# Fitting a minibinder to a phage NinX family protein

An exposed strand edge offers backbone hydrogen bonds, a greasy patch offers burial, and a charged rim competes for water. This site on a NinX family phage protein from Pantoea presents all three, and a 64-residue minibinder meets them with a strand, a helix and nearby loops. All structures and binding changes here are computed, not measured.

Target: MNYSEMSGYEINNRIHNIVACEGKYDLKVEGYKVTWTERETGRVIETLRKQYDKEFKDYLSSWADAGPIIQEYLIALKPVPLYVGGYRWFATEGDGLFGLKAVDNNPLRAAMMLFLAMQEKANA

Starting binder: GKRWIPEKVKYEDDPEVPSFVLLLMQIREKIEELESKGLKVLYVKVGEEVEDNTIPLEVLVEEN

Predicted complex (target, then binder):
Amino acid sequence: MNYSEMSGYEINNRIHNIVACEGKYDLKVEGYKVTWTERETGRVIETLRKQYDKEFKDYLSSWADAGPIIQEYLIALKPVPLYVGGYRWFATEGDGLFGLKAVDNNPLRAAMMLFLAMQEKANA
Amino acid sequence: GKRWIPEKVKYEDDPEVPSFVLLLMQIREKIEELESKGLKVLYVKVGEEVEDNTIPLEVLVEEN
């Protein structure tokens, strides 16, 4: 799965599916609607995107929302300067020697992308 | 055959649970109700909320 190409909205919904819905759905975001396909049955629930935008925690902007996940799953965050100027944030498992990594300009997004990758590996 | 039927669900707010999760729980209960009546639920369209946290649904069903 290439989380770096996903919208922040889609990443946030996937995190919510895992922490609040036990990961039972596959999500698809298309324009003004979101479809949730139940993995066990193939049944689809289609919602309007606006119906729940205010209801979910904001794991990509709120340290209070993301912090418990970062702490529970022992995600390390490190700012790394780049040759051409600027910097990026690396999220790693533990000290970063082995395991999954994610990178983004937004440290919370890096952490949440790593979390999703860790969850996908654990379910494979 | 397949047909669309109107349904609705209502949920109570819970500060510990996002409203969408509460809605999904009510939709799953409605699905179980319909399936207990011999209808296979294939697709649920969630409409806009009306009064008192009431959410209209359009449900695609197939008779077993």

Each design mutates the template, the best binder so far. Residues belong to the binder unless labelled as the target's.

## Tyr43Phe/Val44Ile

On the strand, Tyr43 touches target Val44 and hydrogen-bonds to target Glu46, while Val44 rests against target Ile45. Does Tyr43Phe/Val44Ile improve affinity?

Prediction: No, affinity is steady, and the template stays. Packing persists without the hydroxyl's bond, which seems dispensable.

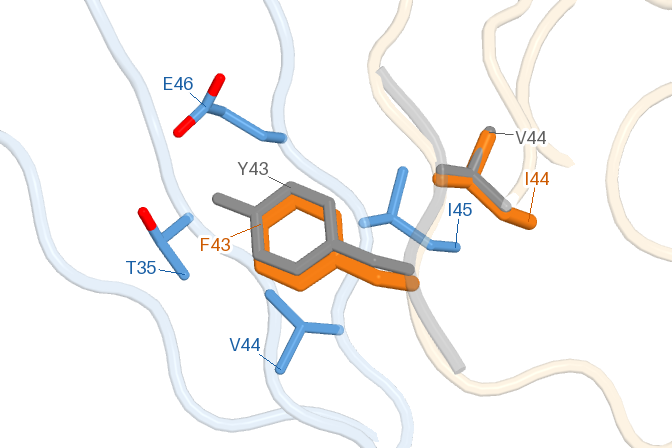
Tyr43Phe/Val44Ile beside target Val44, Ile45 and Glu46, with old side chains gray, new ones orange and target residues blue. In every panel, a dashed line is a polar contact in that particular model; the text goes by what most predictions agree on, which may be fewer bonds.

## Leu42Ile/Val46Ile

Leu42 and Val46 pair with the target strand's backbone, and Val46 also contacts target Glu46 and Thr47. How would Leu42Ile/Val46Ile fare?

Prediction: Likely worse than the template. No reliable pose emerges, so crowding at position 46 is only a guess.

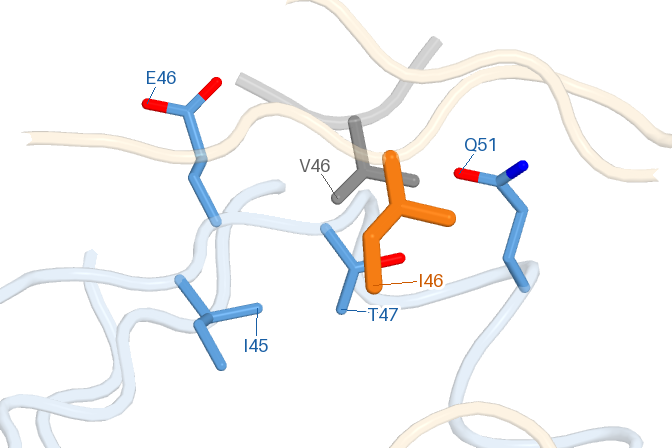
Val46Ile near target Glu46, Thr47 and Gln51.

## Val44Leu/Glu48Asp

Val44 touches target Ile45, and loop residue Glu48 forms a salt bridge with target Lys50. Is Val44Leu/Glu48Asp a better binder?

Prediction: No, it is on par with the template, which stays. Leu44 loses that packing, but its backbone bonds and Asp48's salt bridge apparently suffice.

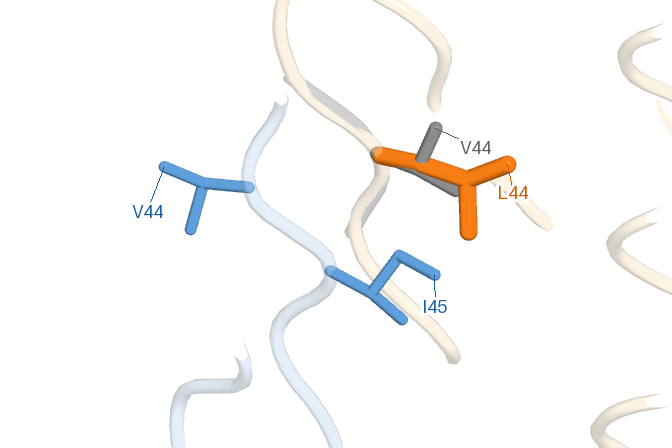
Val44Leu beside target Val44 and Ile45.

## Leu42Gln/Val46Lys/Gly47Glu

Leu42 and Val46 line the target strand, and the loop backbone at Gly47 bonds to target Gln51. Do these polar replacements improve affinity?

Prediction: No, affinity drops sharply. The pose is uncertain, though new charges and lost glycine flexibility may disturb strand pairing.

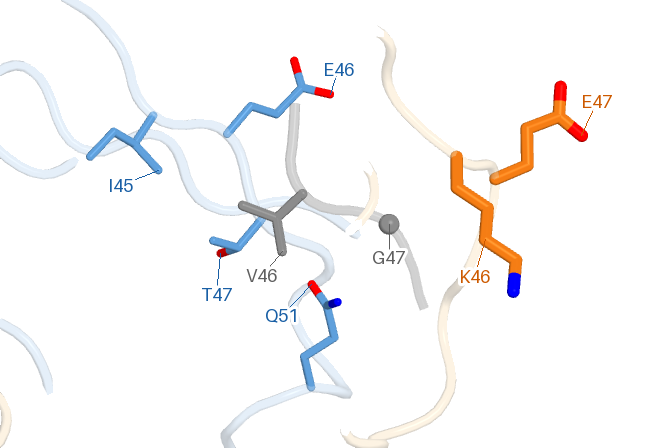
Val46Lys/Gly47Glu laid onto the template's pose, near target Glu46, Thr47 and Gln51.

## Leu24Phe/Tyr43Phe/Gly47Asp

Helix residue Leu24 grazes target Cys21 and Ile45, while Tyr43 and Gly47 bond to target Glu46 and Gln51, respectively. How would this combination fare?

Prediction: Likely on par, so the template stays. Phe24 reaches target Tyr25, Trp36, Ile45 and Thr47, Asp47 keeps the backbone bond, and Phe43 lacks the hydroxyl's. The extra packing brings no net gain.

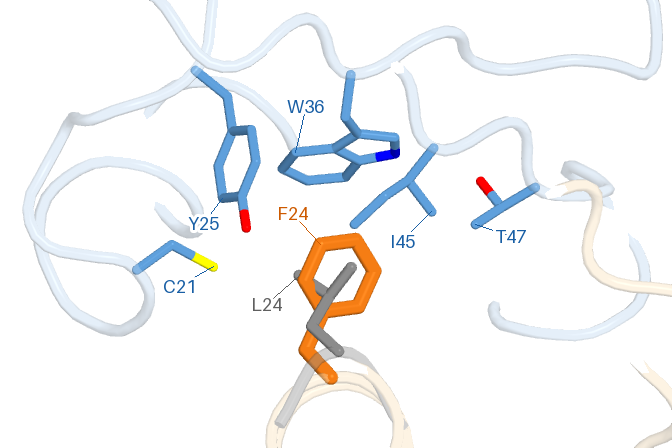
Leu24Phe among target Tyr25, Trp36, Ile45 and Thr47.

## Pro18Gln/Phe20Trp

Loop residue Pro18 leans on target His16, and helix residue Phe20 on target Trp36, Thr47 and Tyr52. Is Pro18Gln/Phe20Trp a better binder?

Prediction: Yes, far better, and it becomes the template. Gln18 lies against target Glu55 and Lys57, bonding to the former's backbone, and Trp20 spans target His16, Trp36 and Tyr52. The larger ring plausibly fills this aromatic pocket better, though neither mutation is tested alone.

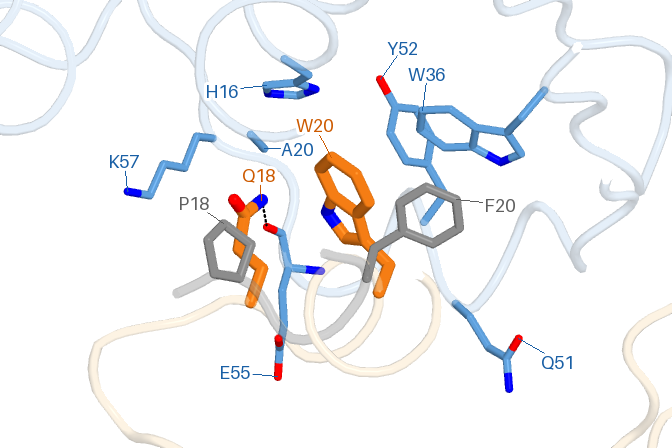
Pro18Gln/Phe20Trp with target His16, Trp36, Tyr52, Glu55 and Lys57.

## Val17Asn/Val44Ile

Loop residue Val17 brushes target Glu55, and Val44 meets target Ile45. Does Val17Asn/Val44Ile improve affinity?

Prediction: No, affinity drops. Both contacts fade, and Gln18 and Ser19 lose hydrogen bonds to target Glu55. Since Ile44 is tolerated earlier, the disturbed loop is the likelier cause.

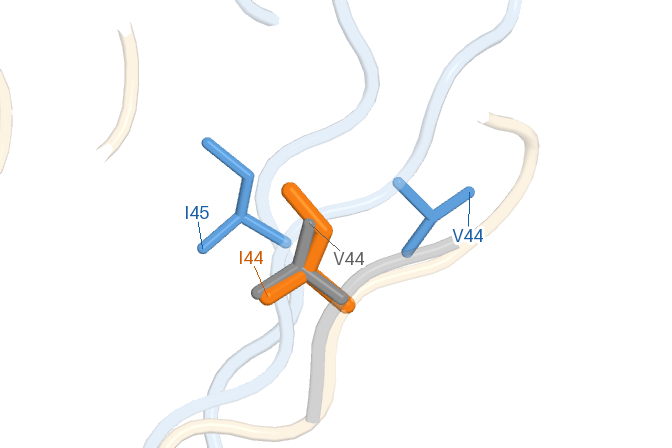
Val44Ile against target Val44 and Ile45.

## Gln18Asp/Trp20Phe/Tyr43Lys

Gln18 bonds to target Glu55, Trp20 occupies the aromatic pocket, and Tyr43 bonds to target Glu46. How would these replacements fare?

Prediction: Likely far worse. Lys43 gains a salt bridge with target Glu46, but Phe20 loses target His16 and Asp18 hardly reaches target Glu55. Like charges and a smaller ring probably outweigh the bridge.

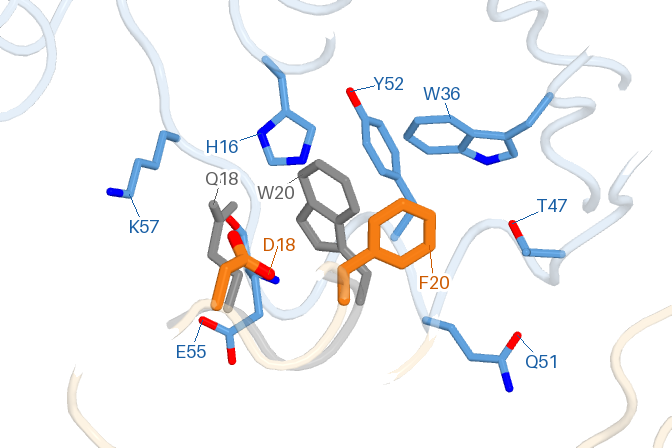
Gln18Asp/Trp20Phe near target His16, Trp36, Tyr52 and Glu55.

## Gln18Arg/Ile27Val

Gln18 contacts target Glu55 and Lys57, and helix residue Ile27 covers target Ile45. Is Gln18Arg/Ile27Val a better binder?

Prediction: No, it is poorer. Val27 keeps its contact, but Arg18 finds no lasting partner, perhaps repelled by target Lys57, and Trp20 slips off target His16.

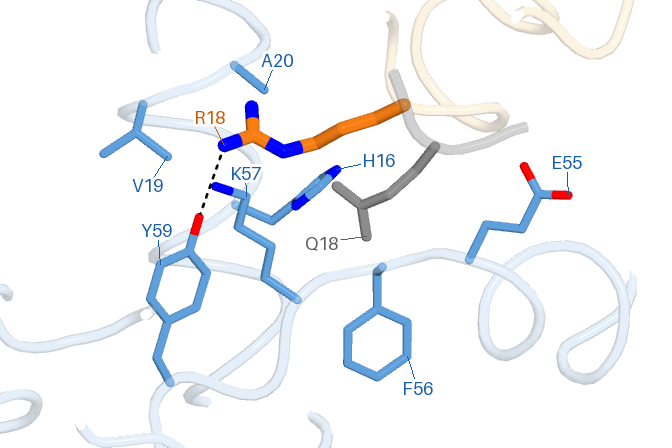
Gln18Arg near target His16, Glu55 and Lys57.

## Arg28Met/Val44Phe

Helix residue Arg28 sits near the similarly charged target Lys24, and Val44 adjoins target Ile45. Does Arg28Met/Val44Phe improve affinity?

Prediction: No, affinity falls steeply, with no dependable pose. Position 44 can accept isoleucine or leucine, but a ring may be too bulky. Methionine's share is unknown.

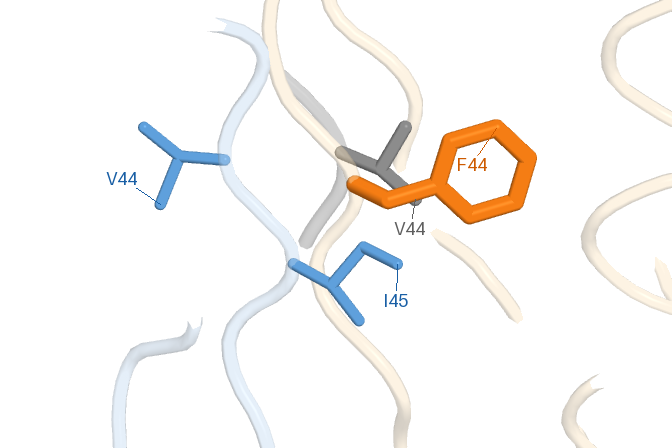
Val44Phe beside target Val44 and Ile45.

## Tyr43Ser/Lys45His

Tyr43 lies across target Val44 and Glu46, and its strand neighbour Lys45 just skims the latter. How would Tyr43Ser/Lys45His fare?

Prediction: Likely far worse. Ser43 bonds to the backbone of target Val44, and His45 to target Glu46. These bonds apparently cannot replace the ring's packing.

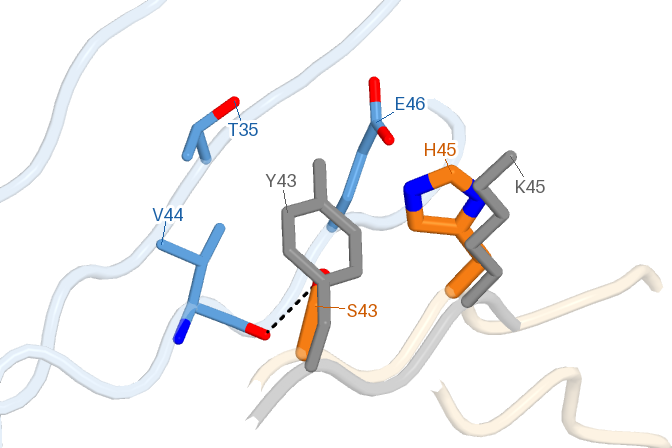
Tyr43Ser/Lys45His with target Thr35, Val44 and Glu46.

## Leu24Lys/Ile31Val/Tyr43Pro

On the helix, Leu24 now touches target Trp36 and Ile45, and Ile31 meets target Arg43. Tyr43 covers the target strand. Is this triple mutant a better binder?

Prediction: No, it is far poorer, and its placement is unresolved. Lysine probably brings charge into a greasy patch, while proline may distort the strand.

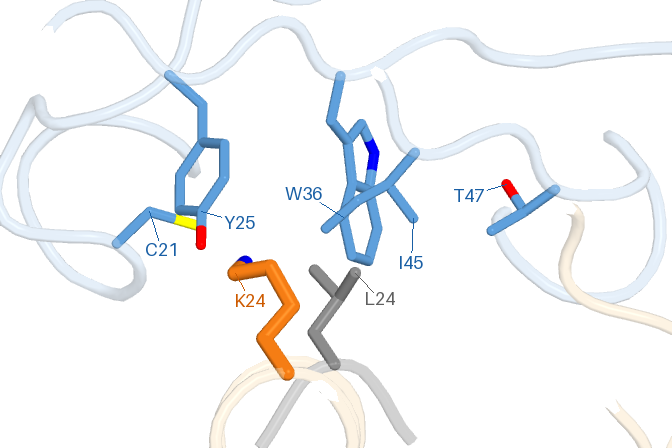
Leu24Lys among target Tyr25, Trp36 and Ile45.

## Tyr43His/Val46Leu/Glu48Ala

Tyr43 and Val46 both contact target Glu46, and Glu48 pairs with target Lys50. Do these mutations improve affinity?

Prediction: No, affinity drops greatly, without a trustworthy pose. Alanine cannot form the salt bridge, and leucine may suit the strand less than valine does.

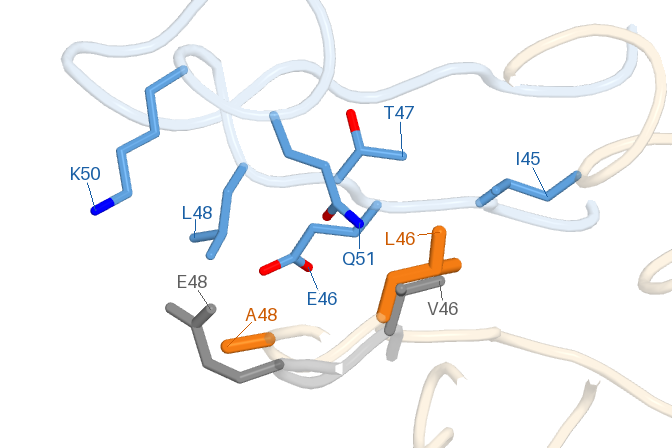
Val46Leu/Glu48Ala near target Glu46, Thr47, Leu48 and Lys50.

## Arg28Asp/Ile55Phe

Arg28 faces target Lys24, while Ile55, on another strand, scarcely reaches target Gln51. How would Arg28Asp/Ile55Phe fare?

Prediction: Likely better, and it becomes the template. Asp28 forms a salt bridge with target Lys24 and a hydrogen bond with target Tyr25, and Phe55 settles against target Gln51. Turning repulsion into attraction plausibly helps, though either mutation may contribute.

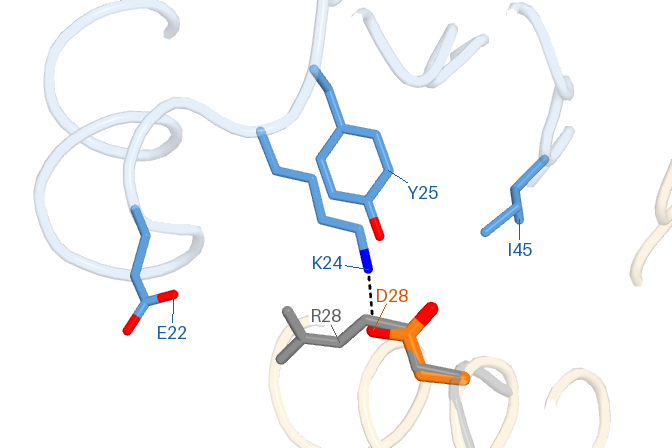
Arg28Asp beside target Lys24 and Tyr25.

## Ser19Thr/Glu35Leu/Tyr43Leu

At opposite ends of the helix, Ser19 bonds to target Glu55 and Glu35 pairs with target Arg43. Tyr43 rests on the target strand. Is this variant a better binder?

Prediction: No, it is far poorer. The binder shifts, leaving Thr19 and Leu35 without partners and Leu43 against target Ala102 and Ala117. The lost polar contacts may help fix the original orientation.

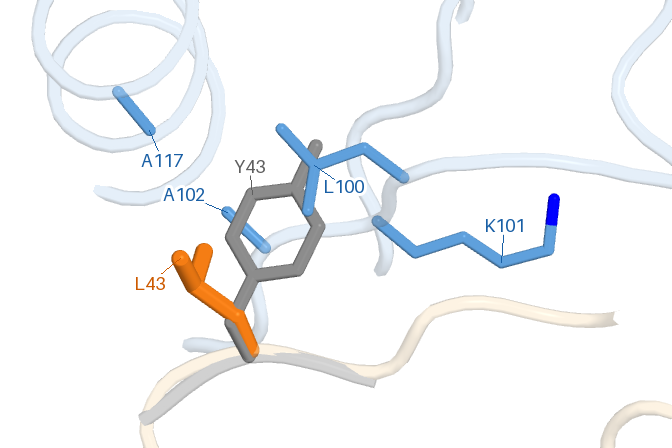
Tyr43Leu near target Ala102 and Ala117, with the template laid onto the new pose.

## Gln18Tyr/Leu24Met/Ile31Leu

Gln18 bonds to target Glu55, Leu24 touches target Trp36 and Ile45, and Ile31 meets target Arg43. Do these replacements improve affinity?

Prediction: No, affinity drops sharply. All three still pack, Tyr18 broadly, but the hydrogen bond disappears and Ile27 leaves target Ile45. The contacts do not clearly explain so large a loss.

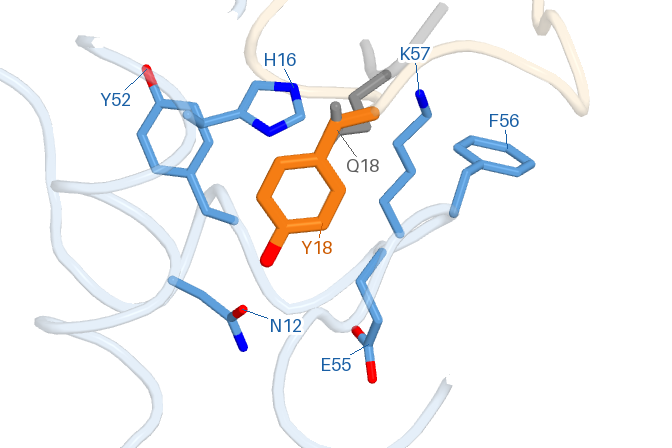
Gln18Tyr with target His16, Glu55, Phe56 and Lys57.

## Leu23Thr/Tyr43His/Phe55Leu

Helix residue Leu23 has no regular target partner, Tyr43 bonds to target Glu46, and Phe55 touches target Gln51. How would this combination fare?

Prediction: Likely better, and it becomes the template. Thr23 and Ser19 hydrogen-bond to target Gln51 as Leu55 recedes, and His43 preserves tyrosine's contacts. Trp20 takes over Gln18's bond to the target Glu55 backbone, while Asp28 loses its bond to target Tyr25. The new polar network may explain the gain.

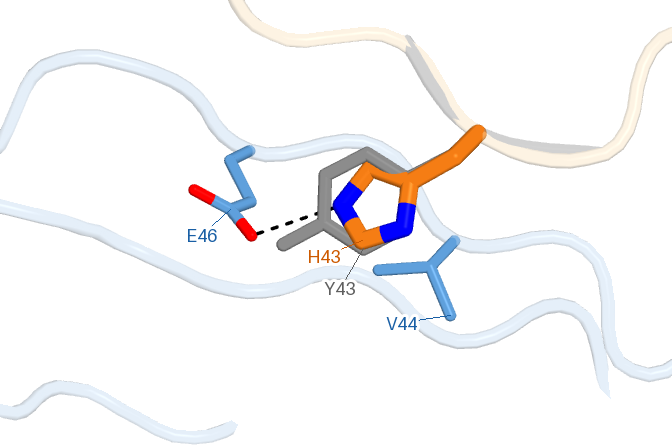
Tyr43His beside target Val44 and Glu46.

## What this target wants

The best design carries Pro18Gln/Phe20Trp/Leu23Thr/Arg28Asp/Tyr43His/Ile55Leu and is predicted to bind far better than the start, with a confidently modelled interface.

Final binder: GKRWIPEKVKYEDDPEVQSWVLTLMQIDEKIEELESKGLKVLHVKVGEEVEDNTLPLEVLVEEN

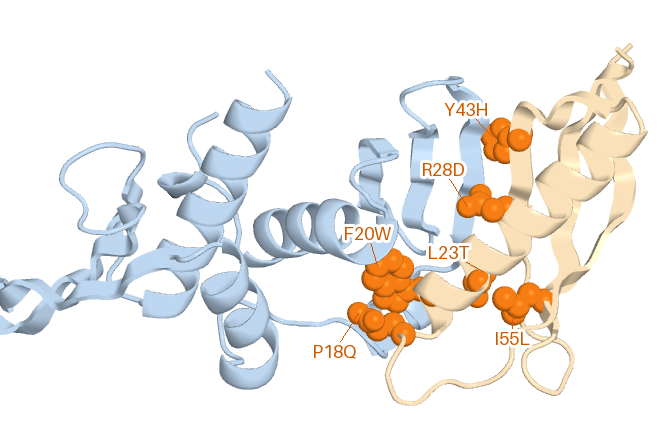
The final complex, with the target pale blue, the binder pale orange and side chains that differ from the start as orange spheres.

The predictions favor a strand paired through positions 42, 44 and 46, with leucine at 42, a modest aliphatic side chain at 44, valine at 46 and an aromatic ring at 43. On the helix, they favor Trp20 in the aromatic pocket and hydrophobic residues at 24, 27 and 31. Around this core, neutral polar Gln18, Ser19 and Thr23 meet target Glu55 and Gln51, while acids at 28, 35 and 48 answer target Lys24, Arg43 and Lys50.

Designs with charge at 18 or 24, a ring at 44, larger residues at 46 or no aromatic ring at 43 are predicted to bind worse. Because the mutations come in groups, each of these preferences remains an inference.